Target, the 10 kDa chaperonin from Bacillariophyta: MLHLLLVLWVSEITTELKKALSRALAPLADRILIRRAAKEVQTAGGIYLPSDQTKNANQGTVVAVGPGIRDVSGVLHPPTLAEGDSVLLPEYGGTKVKIDDDELYLFREDDILGKFE

Starting design, a 79-residue minibinder: SEEAMQRAMKKMPVDDPDFRRGMKRFKRSLRRLIRRNEKGLHSLRDRRRFMRKVKRALRRMMPGAPQEMDDYLASFVDD

A model of the two together, with the target as the first chain:
């Protein structure tokens, strides 16, 4: 009885941990996972400016980086960006990735305009 | 790994009702931690930070758990 309870408990926490940890996205090659900065354009009374520059947040934070690109000799060239870096993004581009309630963007490193230091 | 899990299970004091209550509290705490951190588990750094919180909760809710349980939890983020 108590052994079965322990086995079930271990199985349950293992399953929940594996499920939670499997939601991670690992960018491939030179791709960089970005969270765009939140822009709020709001008036008293909740009126928002539709479809202008506010939808194209041009700053973001690096959430994850890919392993890099191998050259013809097989040498790996990692990205220069790292997790936590603040970056300047193009007005347009990036592949939107929605993970649960988190809205992220996948860019190639070459498409990212710069890094704030 | 399975061996770390089996070693931890062998040393669990499940006969103690206080320990069993801690098992239930830890499971509840784990579900809360998962919910609070779901937006932050995209990178290895975030997963390691999350697992540190899980291990801290284990020590808080189940002080009688053996070190082998901490070792088992650590294996979820090591490659």
């Amino acid at each position: 009885m108590l052994h079965l309870l322990l086995v079930l408990w271990v199985s349950e926490i293992t399953t929940e941990l594996k499920k939670a940890l499997s939601r991670a996205l690992a960018p491939l090659a030179d791709r960089i996972l970005i969270r765009r900065a939140a822009k709020e354009v709001q008036t008293a009374g909740g009126i928002y400016l539709p479809s202008d520059q506010t939808k194209n947040a041009n700053q973001g934070t690096v959430v994850a980086v890919g392993p890099g690109i191998r050259d013809v000799s097989g040498v790996l060239h990692p990205p220069t960006l790292a997790e936590g870096d603040s970056v300047l993004l193009p007005e347009y581009g990036g592949t939107k990735v929605k993970i649960d309630d988190d809205e992220l963007y996948l860019f190639r490193e070459d498409d990212i305009l710069g890094k704030f230091e | 790994s399975e061996e770390a899990m089996q070693r931890a299970m062998k040393k669990m004091p499940v006969d103690d009702p206080d320990f069993r209550r801690g098992m239930k509290r830890f499971k509840r705490s784990l579900r809360r931690l998962i919910r609070r951190n779901e937006k932050g588990l995209h990178s290895l750094r975030d997963r390691r930070r999350f697992m540190r919180k899980v291990k801290r909760a284990l020590r808080r809710m189940m002080p009688g758990a053996p070190q082998e349980m901490d070792d088992y939890l650590a294996s979820f983020v090591d490659d």

The site has two parts. A largely hydrophobic target helix, including L6, W9, V10, I13, L17 and L21, meets all four binder helices. Beside it, a patch of target strands and loops, including R35, V63, E83, I99 and D102, meets the binder's loop after helix 2 and the start of helix 3.

Nothing here is measured in a lab: every structure and outcome is computed. Each mutant is built from, and compared with, the incumbent, the best design so far.

## Mutant 1

The model predicts severely impaired binding for L30Y with I34N. On binder helix 2, L30 packs against target I13 and L17, and I34 against target E16 and A20. The mutant cannot be placed reliably, perhaps because a bulky ring and a polar amide suit this greasy surface poorly.

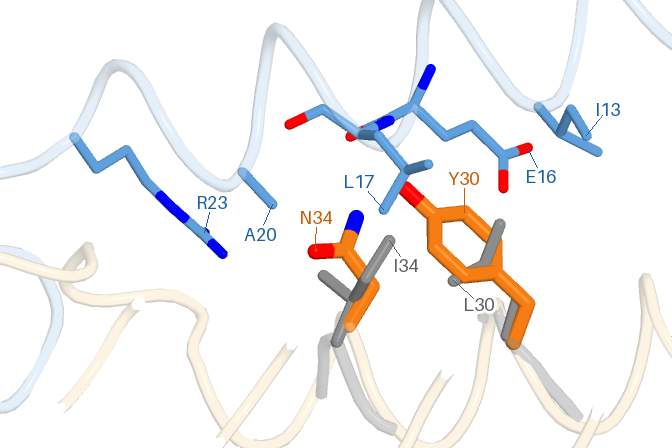
L30Y and I34N overlaid on the earlier pose near target I13, E16, L17 and A20, with old side chains gray, new ones orange and target residues blue. In every panel, a dashed line is a polar contact in that particular model; the description keeps to bonds found in a majority of the models.

## Mutant 2

For this binder, R20E with M62L is expected to hinder binding. Position 20, on helix 2, reverses charge and shifts from target L2 to L5, while loop residue 62 stays against target W9. These modest changes do not clearly explain the loss.

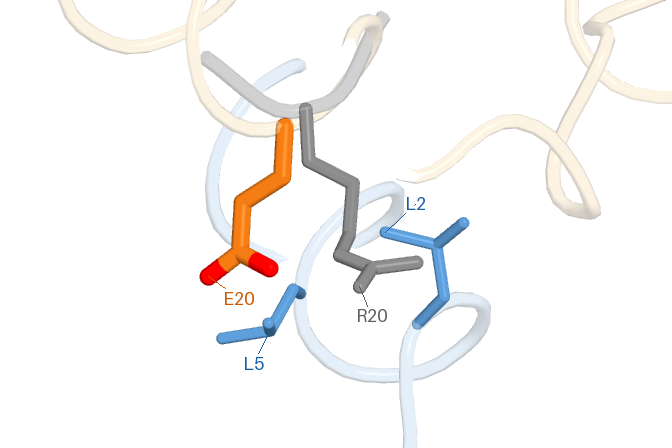
R20E beside target L2 and L5, with the old binder overlaid on the new pose.

## Mutant 3

If V14L, K39W, F50S and Y72M are made, predicted binding is far poorer. In the incumbent, loop residues V14 and K39 contact target L6 and R35 respectively, F50 covers target L17, and Y72 hydrogen-bonds to target T14. No dependable pose emerges; losing both aromatic rings may contribute.

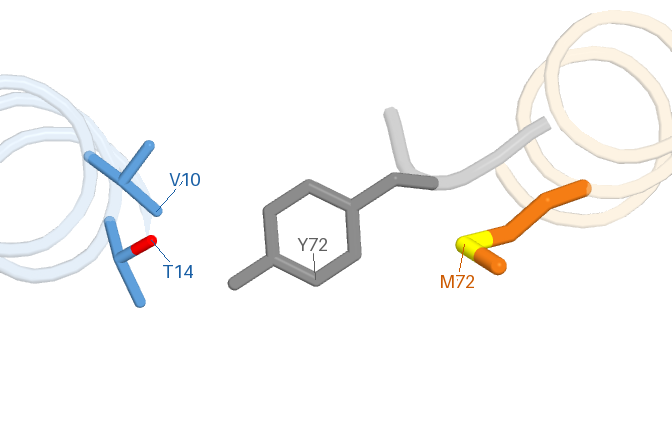
Y72M overlaid on the earlier pose near target V10 and T14.

## Mutant 4

The computed effect of M5Y, M12G, L30Y and R47Y is strongly unfavorable. The original residues all lie against the target helix, at V10, L6/W9, I13/L17 and L21 respectively, and the mutant's placement is uncertain. L30Y has now appeared in two heavy losses, suggesting, without proving, that tyrosine fits badly there.

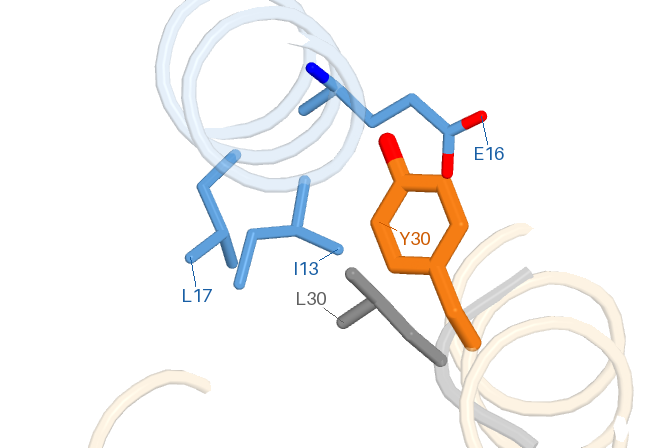
L30Y overlaid on the earlier pose near target I13, E16 and L17.

## Mutant 5

Binding-wise, the R31Q, R45K, M62F, Y72N variant is modelled as badly impaired. Binder R31 only grazes target E16, but R45 hydrogen-bonds to the target E83 backbone, M62 rests on target W9, and Y72 reaches target T14. Asparagine may be too short for that last job, but without a trustworthy pose the cause stays open.

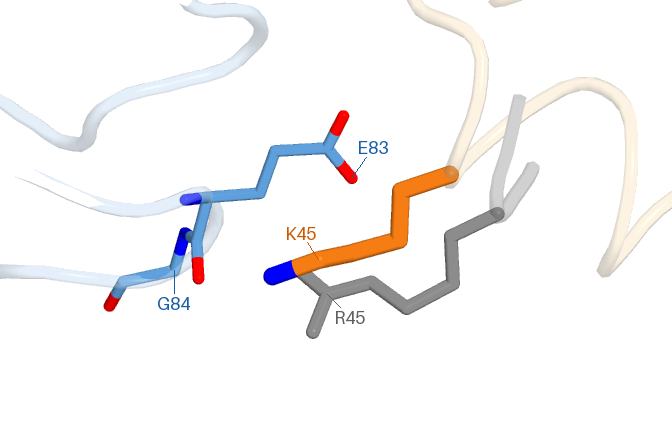
R45K overlaid on the earlier pose near target E83 and G84.

## Mutant 6

I'd call R31L with H42Q neutral for predicted binding, so the incumbent stays. Binder L31 packs more fully on target E16. In the loop, Q42 rests on target A24, giving up histidine's contacts with target V63, I99, L104 and D102. Either those are dispensable in this design or the leucine compensates.

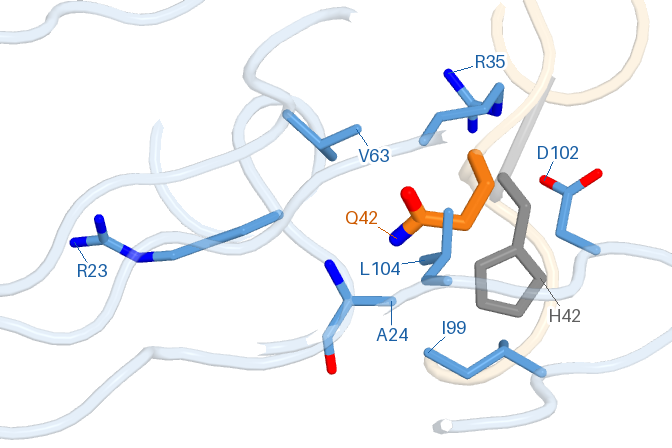
H42Q near target A24, V63, I99, D102 and L104, with the old binder overlaid on the new pose.

## Mutant 7

The model returns essentially unaltered binding for M5E, H42N, L58A and A74D, and none is kept. Binder E5 still packs on target V10, N42 merely brushes target A24, and positions 58 and 74 make no lasting target contact. The starting design again seems able to manage without its histidine.

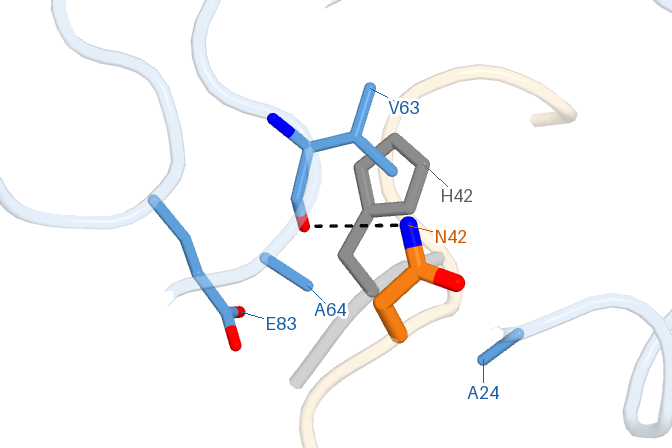
H42N near target A24 and V63, with the old binder overlaid on the new pose.

## Mutant 8

D46E with R47N is predicted to help binding. On binder helix 3, the longer E46 just reaches target V63 and E83. N47 keeps arginine's packing on target L21 and adds a hydrogen bond to its backbone, a good use of a short amide near a helix end. Binder L41 and H42 also gain backbone hydrogen bonds with target A24 and L25, suggesting a better-seated loop. Both replacements enter the incumbent.

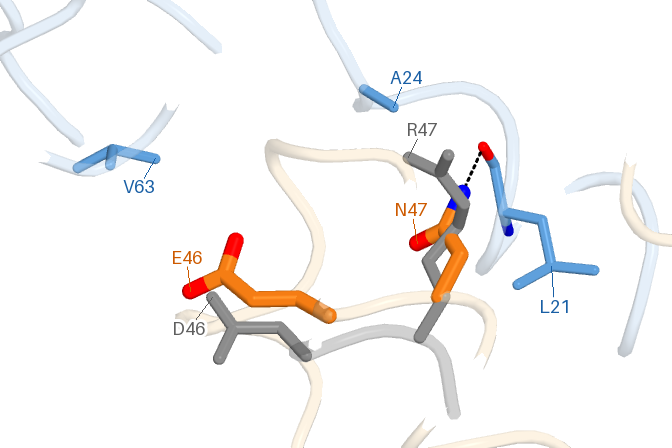
R47N and D46E near target L21, A24 and V63.

## Mutant 9

With K39R and E46F, binding is expected to be far poorer. Binder position 39 trades light contact with target R35 and D102 for light contact with target R23. F46 packs on target I99, while binder H42 loses target I99 and D102, and L41 loses its bond to target A24. The new ring may be displacing the loop.

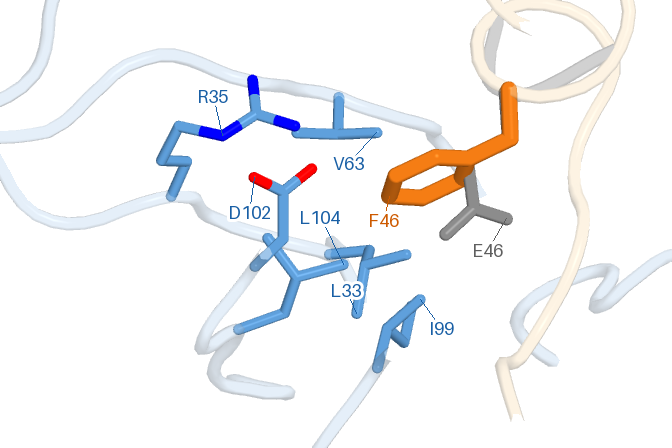
E46F near target R35, V63, I99 and D102, with the old binder overlaid on the new pose.

## Mutant 10

The computed effect of D15E, G40N, R45A and M51I is favorable. Binder loop positions 15 and 40 have little or no target contact. On helix 3, I51 keeps target L21 but releases L17, and A45 gives up the bond to target E83, which now forms a salt bridge with binder R49. With contacts both lost and gained, the improvement has no obvious source. All four carry forward.

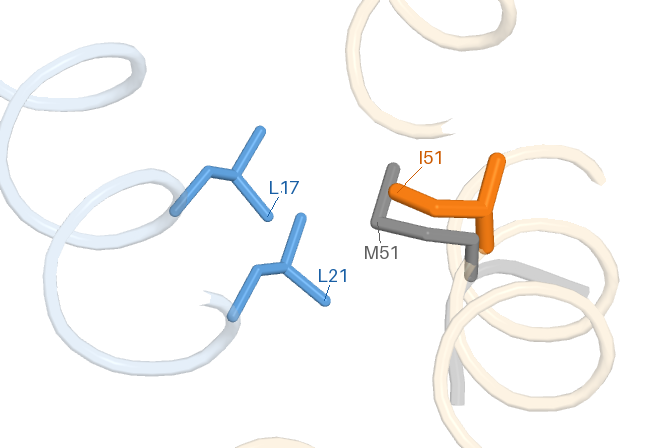
M51I beside target L17 and L21.

## Mutant 11

Binding-wise, the M5R, S43T variant is predicted to be greatly impaired. Binder M5 covers target V10, and S43 packs on target A64 and hydrogen-bonds to target E83. The complex is left unresolved. Position 5 earlier accepted glutamate, so charge as such is a weak explanation; threonine's extra methyl might crowd the loop.

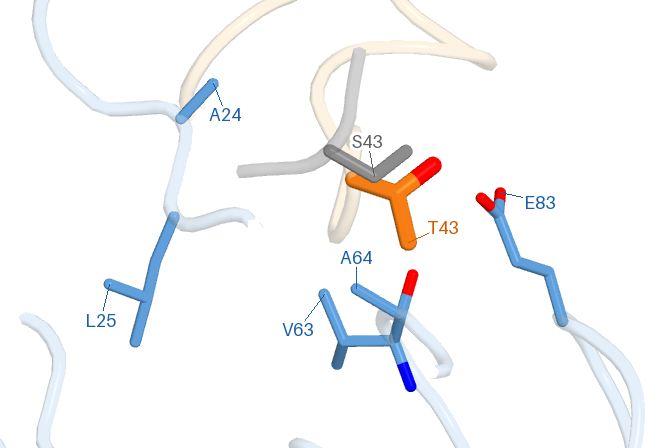
S43T overlaid on the earlier pose near target V63, A64 and E83.

## Mutant 12

I'd call E15R, N47Q, F50S and F76Q a heavy loser for predicted binding. Binder E15 hardly meets target L2, but N47 and F50 both contact target L21, and F76 spans target T14, L17, K18 and L21. No convincing pose results, plausibly because polar side chains replace two rings on a hydrophobic surface.

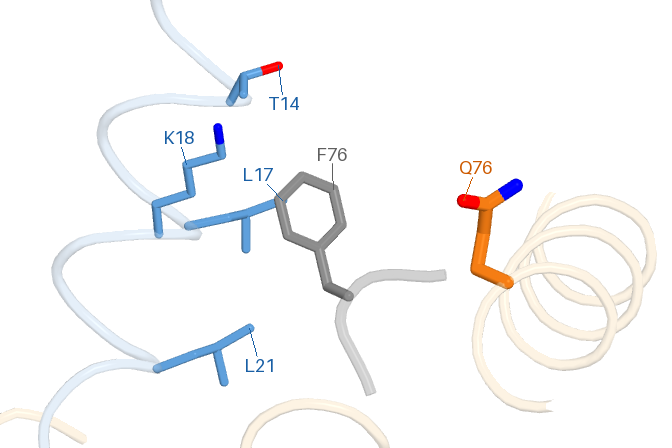
F76Q overlaid on the earlier pose near target T14, L17, K18 and L21.

## Mutant 13

The model predicts sharply impaired binding for K10A with Y72W. Binder K10, on helix 1, has no persistent target contact, while Y72, on helix 4, loses the hydroxyl it offers target T14. The mutant's pose is unreliable, so contacts cannot tell us which replacement matters.

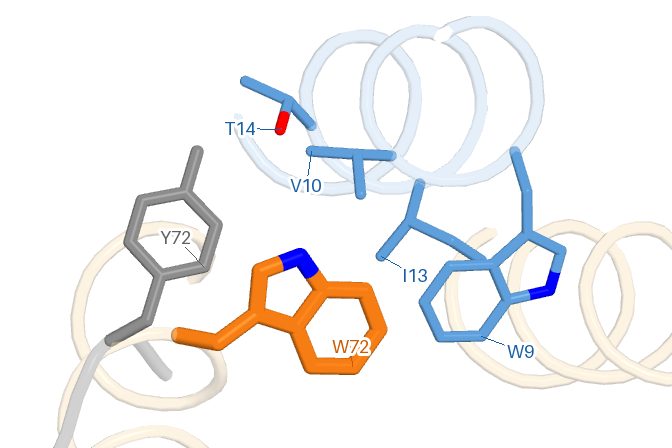
Y72W overlaid on the earlier pose near target W9, V10, I13 and T14.

## Mutant 14

Together, H42N, E46D, N47R and Y72W are expected to hinder binding. Binder W72 trades the bond to target T14 for packing on target W9, V10 and I13. Meanwhile N42 loses histidine's hydrogen bonds to target R23, L25 and D102, D46 falls out of contact, and R47 lacks the bond to target L21. Loosening this region may outweigh any benefit from the ring.

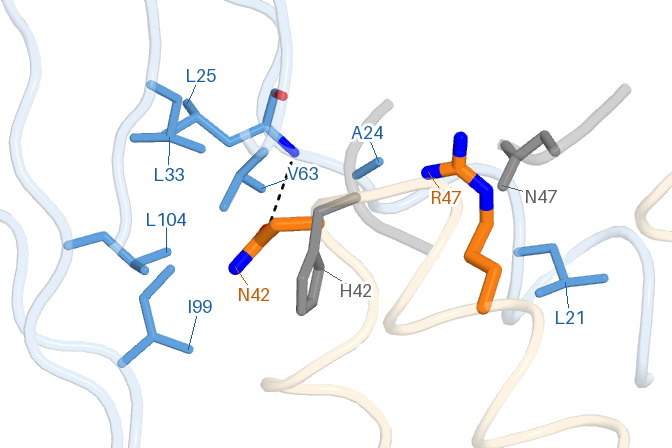
H42N and N47R near target L21, A24, L25 and I99.

## Mutant 15

If L44K and Y72W are made, predicted binding is far better. Binder W72 again lays its broad ring on target W9, V10 and I13, this time with H42 and N47 retained. K44 only skims target A24, much as leucine did, but nearby S43 gains a hydrogen bond to the target V63 backbone, and E46 exchanges a like-charge approach to target E83 for a salt bridge with target R35. Y72W also appears in two losses, so the gain belongs to the pair, which joins the incumbent.

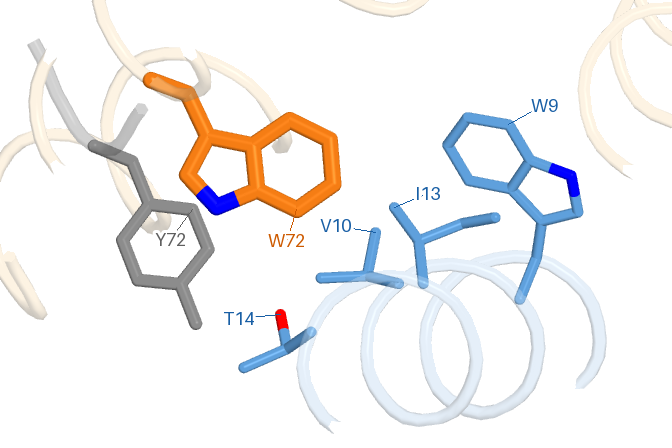
Y72W beside target W9, V10, I13 and T14.

## Mutant 16

The computed effect of M9V, N47R, W72Y and F76L is strongly unfavorable. Binder V9 keeps target L6 but loses V7 and V10, and L76 keeps target L17 and K18 but loses T14 and L21. Y72 swaps its packing for the old bond to target T14, and R47 forfeits the bond to target L21. Smaller side chains at 9, 72 and 76 probably leave the helix less well covered.

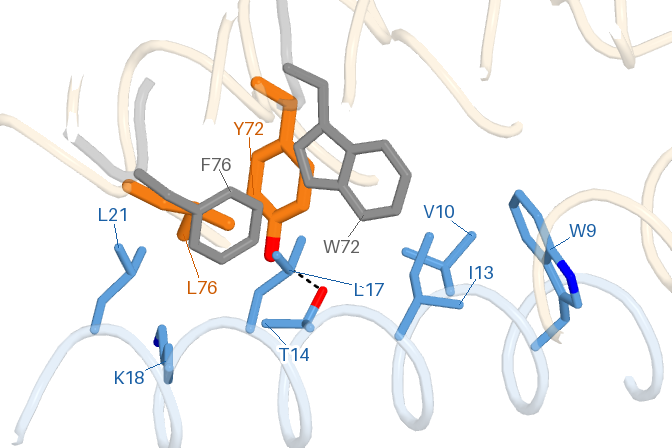
F76L and W72Y along the target helix from W9 to L21.

## What this target wants

The best design is mutant 15, predicted to bind far better than the start, with a confidently modelled interface. It carries D15E, G40N, L44K, R45A, D46E, R47N, M51I and Y72W.

Final sequence: SEEAMQRAMKKMPVEDPDFRRGMKRFKRSLRRLIRRNEKNLHSKAENRRFIRKVKRALRRMMPGAPQEMDDWLASFVDD

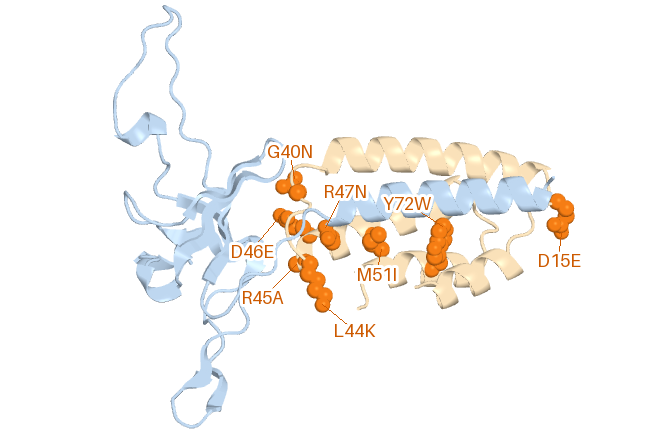
The final complex, target pale blue and binder pale orange, with side chains changed from the start as orange spheres.

The predictions favor broad hydrophobic coverage of the target helix. Binder M9 and M12 cover target L6 and V10; M23, F26, M69 and W72 surround target W9; L30 meets target I13 and L17; and I51 and F76 meet target L21. Binder K27 and R31 add salt bridges to the helix's glutamates.

Toward the neighboring patch, they favor well-placed polar groups: binder H42 bonding to target R23, L25 and D102, a small S43 at target V63, an acidic E46 facing target R35, and a short N47 amide at the target L21 backbone.

They disfavor combinations that put tyrosine at binder position 30, a ring at 46, or smaller or polar residues at 9, 50 and 76. Because replacements always came in groups, these preferences are inferences, and even tryptophan at 72 is favored only in suitable company.